# Shaping a minibinder against the C-terminal domain of IF5A

The target was a protein from Endopterygota, the insects with complete metamorphosis, containing the C-terminal domain of translation elongation factor IF5A.

Target sequence: MDVPHVKREDYQLTDISDDNYLTLMSDNGDIREDLKIPEGDLGNSIRTDFDGGKDLLCTVLKSCNEEK

Starting minibinder, 79 residues: MSISIFIKKPNGYRYLYISVEDGTITFTYRVTDDNTNRVRIFIAIVDFDDDDLDDDEIEELIEEHLEEFLEIVEDALNS

Predicted complex (target, then binder):
Amino acid sequence: MDVPHVKREDYQLTDISDDNYLTLMSDNGDIREDLKIPEGDLGNSIRTDFDGGKDLLCTVLKSCNEEK
Amino acid sequence: MSISIFIKKPNGYRYLYISVEDGTITFTYRVTDDNTNRVRIFIAIVDFDDDDLDDDEIEELIEEHLEEFLEIVEDALNS
Repeated sequence: MDVPHVKREDYQLTDISDDNYLTLMSDNGDIREDLKIPEGDLGNSIRTDFDGGKDLLCTVLKSCNEEK
Repeated sequence: MSISIFIKKPNGYRYLYISVEDGTITFTYRVTDDNTNRVRIFIAIVDFDDDDLDDDEIEELIEEHLEEFLEIVEDALNS
């Protein structure tokens, strides 16, 4: 994709906390836990997928005015 | 404010969730494929200055970024 101001980061979901936060691990082993599972049916589906042993690949896209 | 859209496809389904909270729009899109054990989750986060926008302007911002988001998702799914 040739949209230079959108950052794409790929993670694997490794855990879902009791507080409904996602534990995401990047290709290089970095961990983030700052994203919360969505409420409602979508969140329940993600939790069911994870508990059911599915591989969940999370792609995080940040449309940002900040460059880092 | 939140919006949920469920789309059933012949080989799986897609679930789009959009929330707006405290100057942030969050898009979450779950894609399943009946042929694999894999689930793709796409999350987009758009910050905006809610001091300057009313509900109609926020809806327009959502529509604009949703179009871009879905284009990126489809490209990722086809690669």

The site comprised a target strand running from D55 to S63, a helix bearing D41, L42, S45, I46 and D49, and an N-terminal stretch including V6 and R8. The binder paired its fourth strand with the target strand through backbone hydrogen bonds, while its second and third strands faced the helix. All structures and changes in binding described here were computed, not measured.

## The paired strand and its surroundings

The first design combined T28->L, V39->I and F42->H. Binder T28 had rested against target P38 and L42, and F42 against target T59; V39 had paired with the backbone of target D55 and L57 while touching D49, K54 and L56. Computed binding fell sharply. No reliable pose emerged, so the loss could not be traced to any one edit.

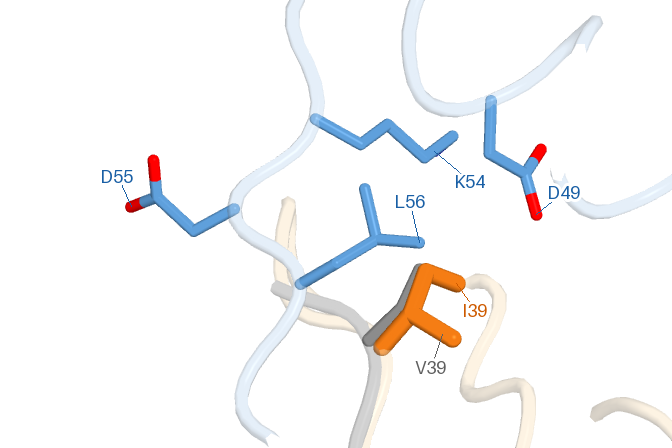
V39->I near target D49, K54, D55 and L56, with the old side chain in gray, the new one in orange and target residues in blue. Only one of the repeated predictions is pictured each time, with dashes for its possible hydrogen bonds; the text follows the consensus of the predictions, so the two can differ.

The edit S79->Q altered the binder's C-terminal residue, which had no persistent contact with the target. Computed binding was essentially unchanged. Glutamine likewise stayed clear of the interface, and the starting sequence remained the best design so far.

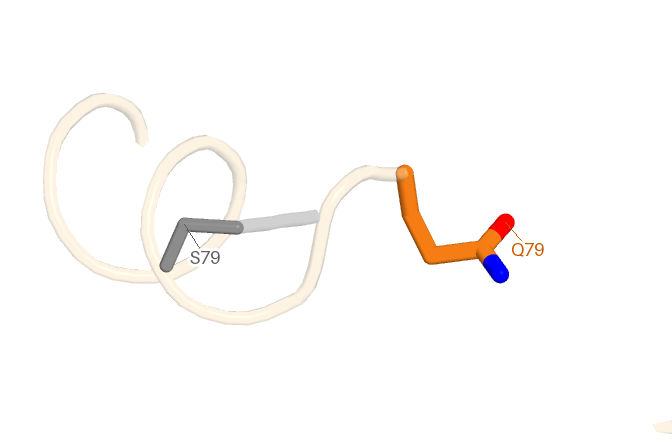
S79->Q, with the old binder laid onto the new pose and no target residue near enough to draw.

E71->N removed a charge from a position on the binder's helix that made no regular target contact. The modelled interface neither improved nor deteriorated. Asparagine found no partner either, and the edit was not kept.

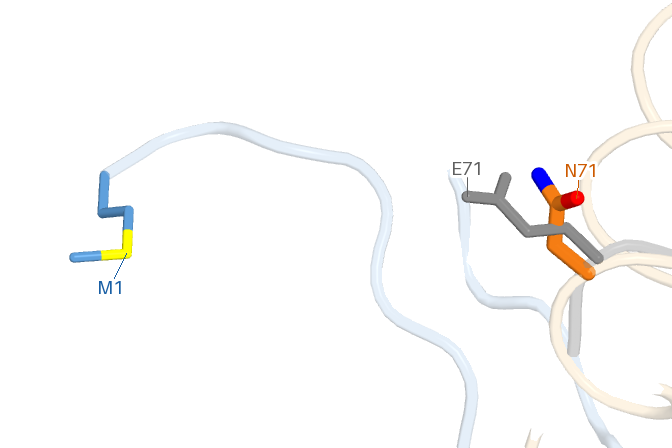
E71->N, shown with target M1.

The next design carried Y15->K, F42->E and I45->V. Binder Y15 had lain against target D41 and L42, F42 against T59, and I45 had paired with the backbone of L61. The edits were predicted to destabilize the complex severely. The glutamate and valine preserved the old contacts, but lysine only grazed target D41, and binder R40 lost target L57. Exchanging two aromatic rings for charged groups probably cost hydrophobic burial.

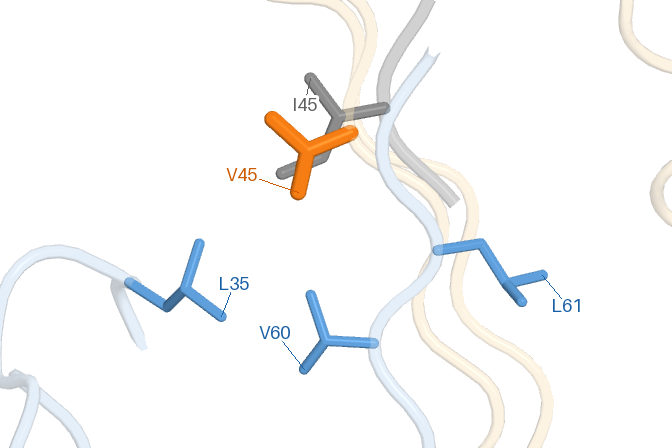
I45->V beside target L35, V60 and L61.

T28->S, A44->V and F69->I were then made together. Binder T28 had touched target P38 and L42, and both A44 and F69 had touched target L61. By the model, this design was less likely to bind. Valine still met L61 and binder I45 gained a backbone bond to target S63, but serine scarcely reached its partners, I69 left the interface, and binder I41 lost target L56. The smaller residues at 28 and 69 may have left gaps.

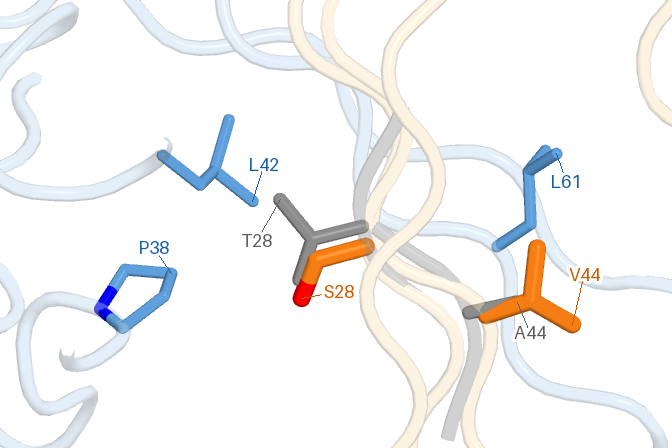
T28->S and A44->V with target P38, L42 and L61.

Another design joined T28->E, V39->I and I43->M. Binder T28 had contacted target P38 and L42, V39 had paired with D55 and L57, and I43 had paired with T59 and L61 while touching V60. Computed binding dropped steeply, and the binder could not be placed with confidence. A carboxylate would suit the nonpolar P38 and L42 poorly, although V39->I, shared with the first design, was also a suspect.

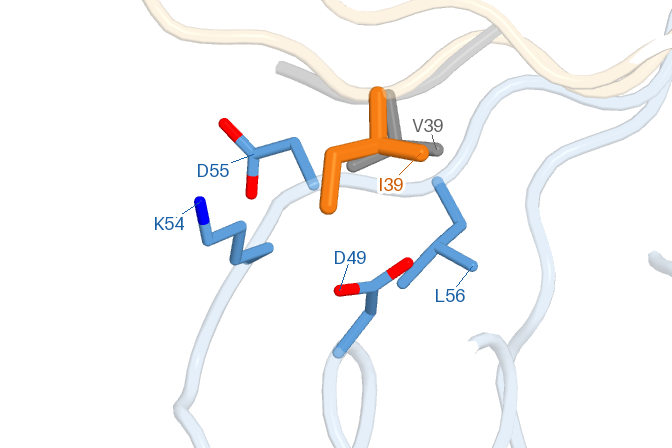
V39->I near target D49, K54, D55 and L56, with the variant laid onto the earlier design's pose.

N37->D and I43->H edited two points along the pairing. Binder N37, in the preceding loop, had hydrogen-bonded to the backbone of target G53 and D55 and touched K54; I43 had lain against target V60. The modelled interface deteriorated greatly, leaving no dependable pose. Aspartate lacks the amide that can donate to a backbone carbonyl, and histidine is more polar than isoleucine, so either could have contributed.

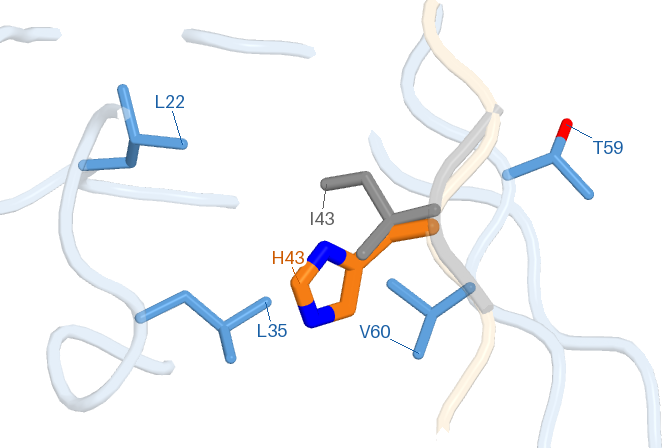
I43->H among target L22, L35, T59 and V60.

## The face against the target helix

R30->Y was combined with A76->I. Binder R30 had lain along target L42 and S45 and formed a salt bridge with D49, while A76 had only brushed target R8. Computed binding went up, making this the best design so far. Tyrosine touched target L42, S45 and I46 and hydrogen-bonded to D49 and the S45 backbone; isoleucine packed against R8. Binder R38 also gained target L57, though some contacts of binder T28, V39 and I45 lapsed. The ring plausibly added nonpolar burial while retaining a polar link to D49, but the two edits shared the credit.

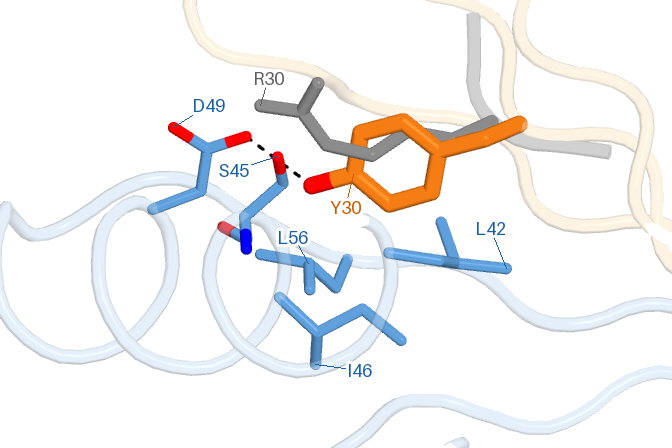
R30->Y facing target L42, S45, I46, D49 and L56.

On this background came Y17->F, N37->G and D75->E. Binder Y17 had touched target L42, N37 had bonded to G53 and D55, and D75 had no steady partner. The edits were predicted to destabilize the complex. Phenylalanine reached target P38 as well as L42 and glutamate remained uninvolved, but glycine lost the hydrogen bonds and barely met K54. A loosened loop seemed the likeliest cause.

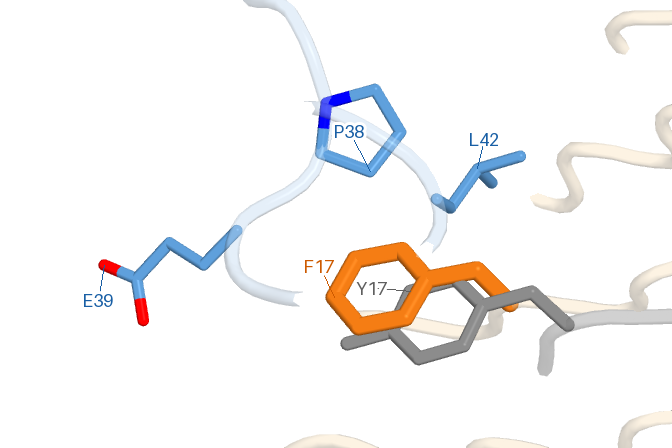
Y17->F beside target P38, E39 and L42.

Y30->F, V46->T and V73->A formed the next design. Binder Y30 had packed on the target helix and bonded to S45 and D49; V46 had no regular contact, and V73 only skimmed target L61. The model judged it far less likely to bind and gave no trustworthy pose. Losing the tyrosine hydroxyl may have mattered, but a smaller residue at 73 could also have disturbed the binder's own fold.

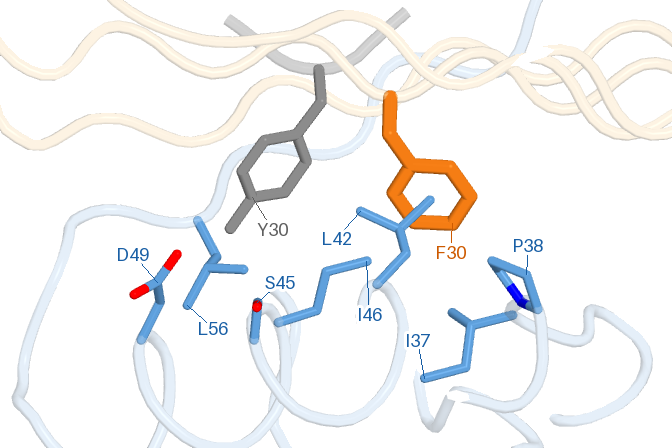
Y30->F with target residues including L42, S45, I46 and D49.

## The far end of the paired strand

V46->K placed a charge at a binder position that had no lasting target contact. Computed binding stayed about level. Lysine made only glancing contact with target S63, and valine was retained.

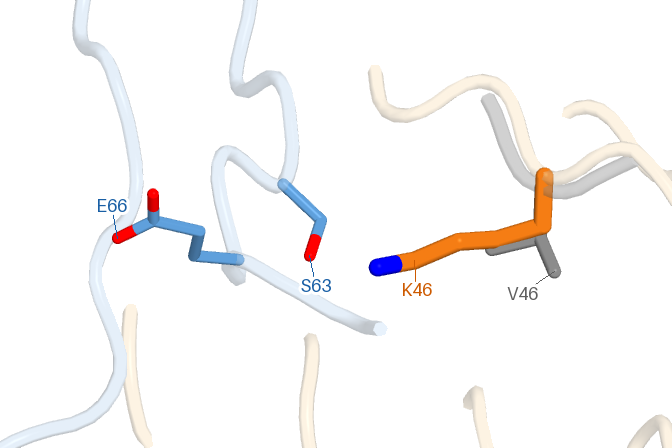
V46->K near target S63 and E66.

The following design comprised Y13->N, I43->H and V46->N. Binder Y13 had lightly touched target S45 and D49, I43 had packed on C58 while pairing with T59 and L61, and V46 had been free. The modelled interface deteriorated. N13 lost contact and N46 just reached target S63, while histidine kept the backbone pairing but met target L35 instead of C58. Both designs containing H43 had thus fared worse, suggesting a preference for an aliphatic residue, although that edit was never tested alone.

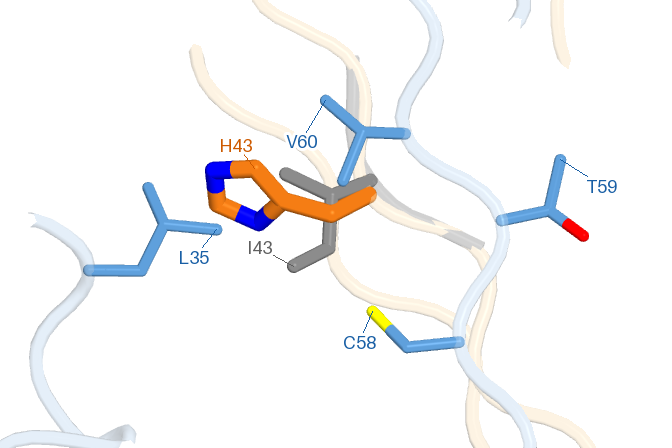
I43->H among target L35, C58, T59 and V60.

A44->F was made on its own, where the binder's alanine had scarcely touched target L61. It was predicted to stabilize the complex and gave the new best design so far. The ring lay across target V6, L61 and S63. Binder I45 now paired with the backbone of target L61 and S63, and binder D47 formed a salt bridge with target K62. Phenylalanine apparently covered a surface too broad for alanine or the earlier valine, securing the end of the strand.

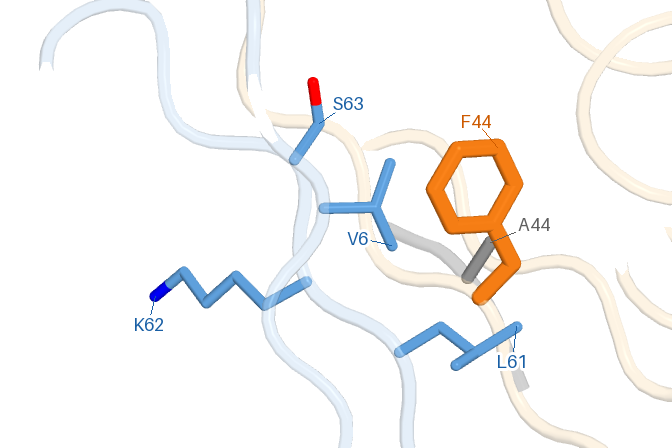
A44->F against target V6, L61, K62 and S63.

## The flanks of the paired strand

Y15->L, Y30->A and N37->W were introduced next. Binder Y15 had contacted target D41 and L42, Y30 had spanned L42, S45, I46 and D49, and N37 had bonded to G53 and D55. Computed binding went down. Leucine kept its predecessor's partners, but alanine barely reached L42 and tryptophan lost the G53 bond. Binder Y13 took up contacts with target S45 and D49, apparently without making up the difference.

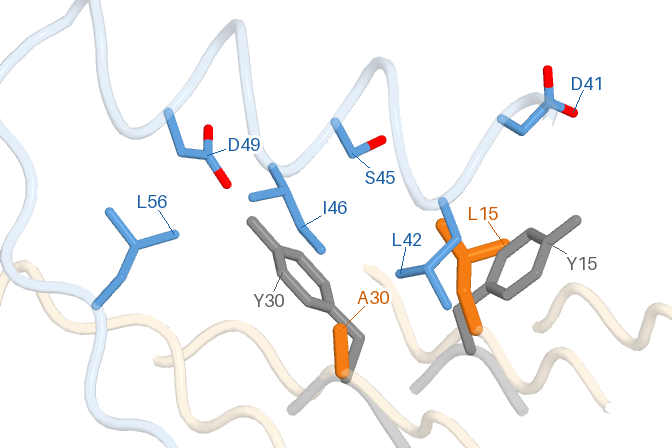
Y30->A and Y15->L opposite target D41, L42, S45, I46, D49 and L56.

Y17->V, F44->Y and E68->I were applied to the A44->F design. Binder Y17 had touched target P38 and L42, F44 had covered V6, L61 and S63, and E68 had grazed V6. The modelled interface improved, and all three edits were carried forward. Valine retained only L42, tyrosine kept the ring's contacts, isoleucine packed on target P4, and binder V46 settled against target S63. Replacing a charge with a nonpolar group near P4 was a plausible source of the gain, though it was not isolated.

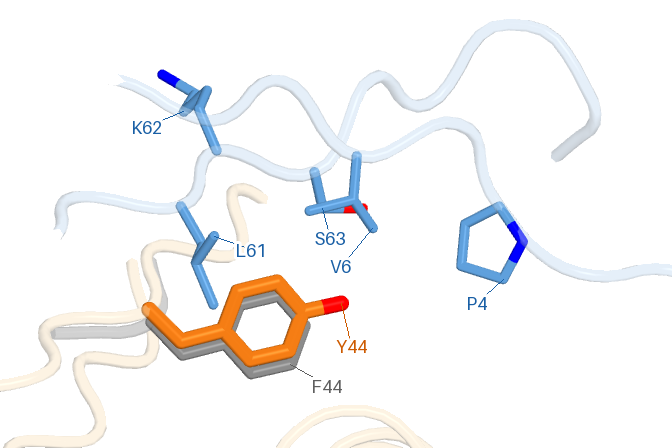
F44->Y with target P4, V6, L61, K62 and S63.

R40->A removed a binder arginine that had packed on target L57 and lain near the like charge of target R8. Computed binding hardly moved. Alanine made only faint contact with L57, so relief of repulsion may have offset lost packing. The edit was not adopted.

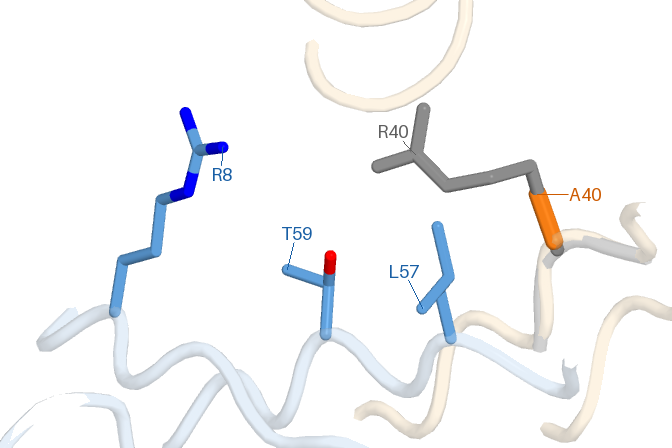
R40->A near target R8, L57 and T59.

## The interface as a whole

The best design overall carried Y17->V, R30->Y, A44->Y, E68->I and A76->I. It had a confidently modelled interface and was predicted to bind far better than the starting sequence.

Final sequence: MSISIFIKKPNGYRYLVISVEDGTITFTYYVTDDNTNRVRIFIYIVDFDDDDLDDDEIEELIEEHLEIFLEIVEDILNS

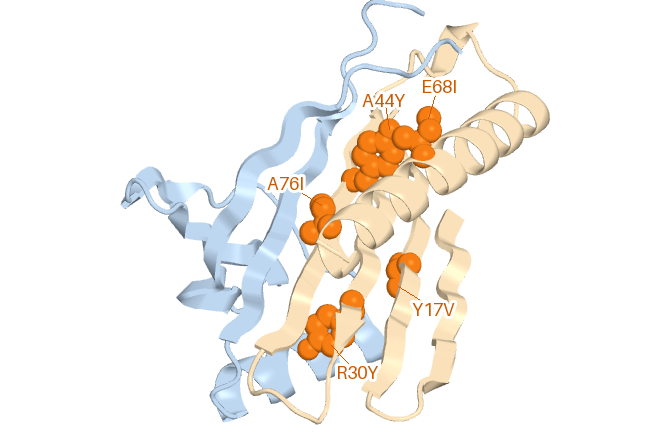
The final complex, with the target in pale blue, the binder in pale orange and side chains that differ from the start as orange spheres.

The predictions favored continuous backbone pairing with target D55 to S63, carried by binder V39, I41, I43 and I45 and begun by N37 bonding to target G53. The best-supported addition was an aromatic ring at binder position 44, over target V6, L61 and S63. Against the target helix, the favored designs used Y15 over D41 and L42, and Y30 to combine packing with a hydrogen bond to D49. Nonpolar binder residues at 68, 69, 72 and 76 covered target P4, V6, L61 and R8.

On the evidence of combined edits, the predictions argued against replacing binder T28, N37, V39 or Y30, putting charges at 15 and 42, or placing histidine at 43. Single edits at binder positions 40, 46, 71 and 79 made little computed difference.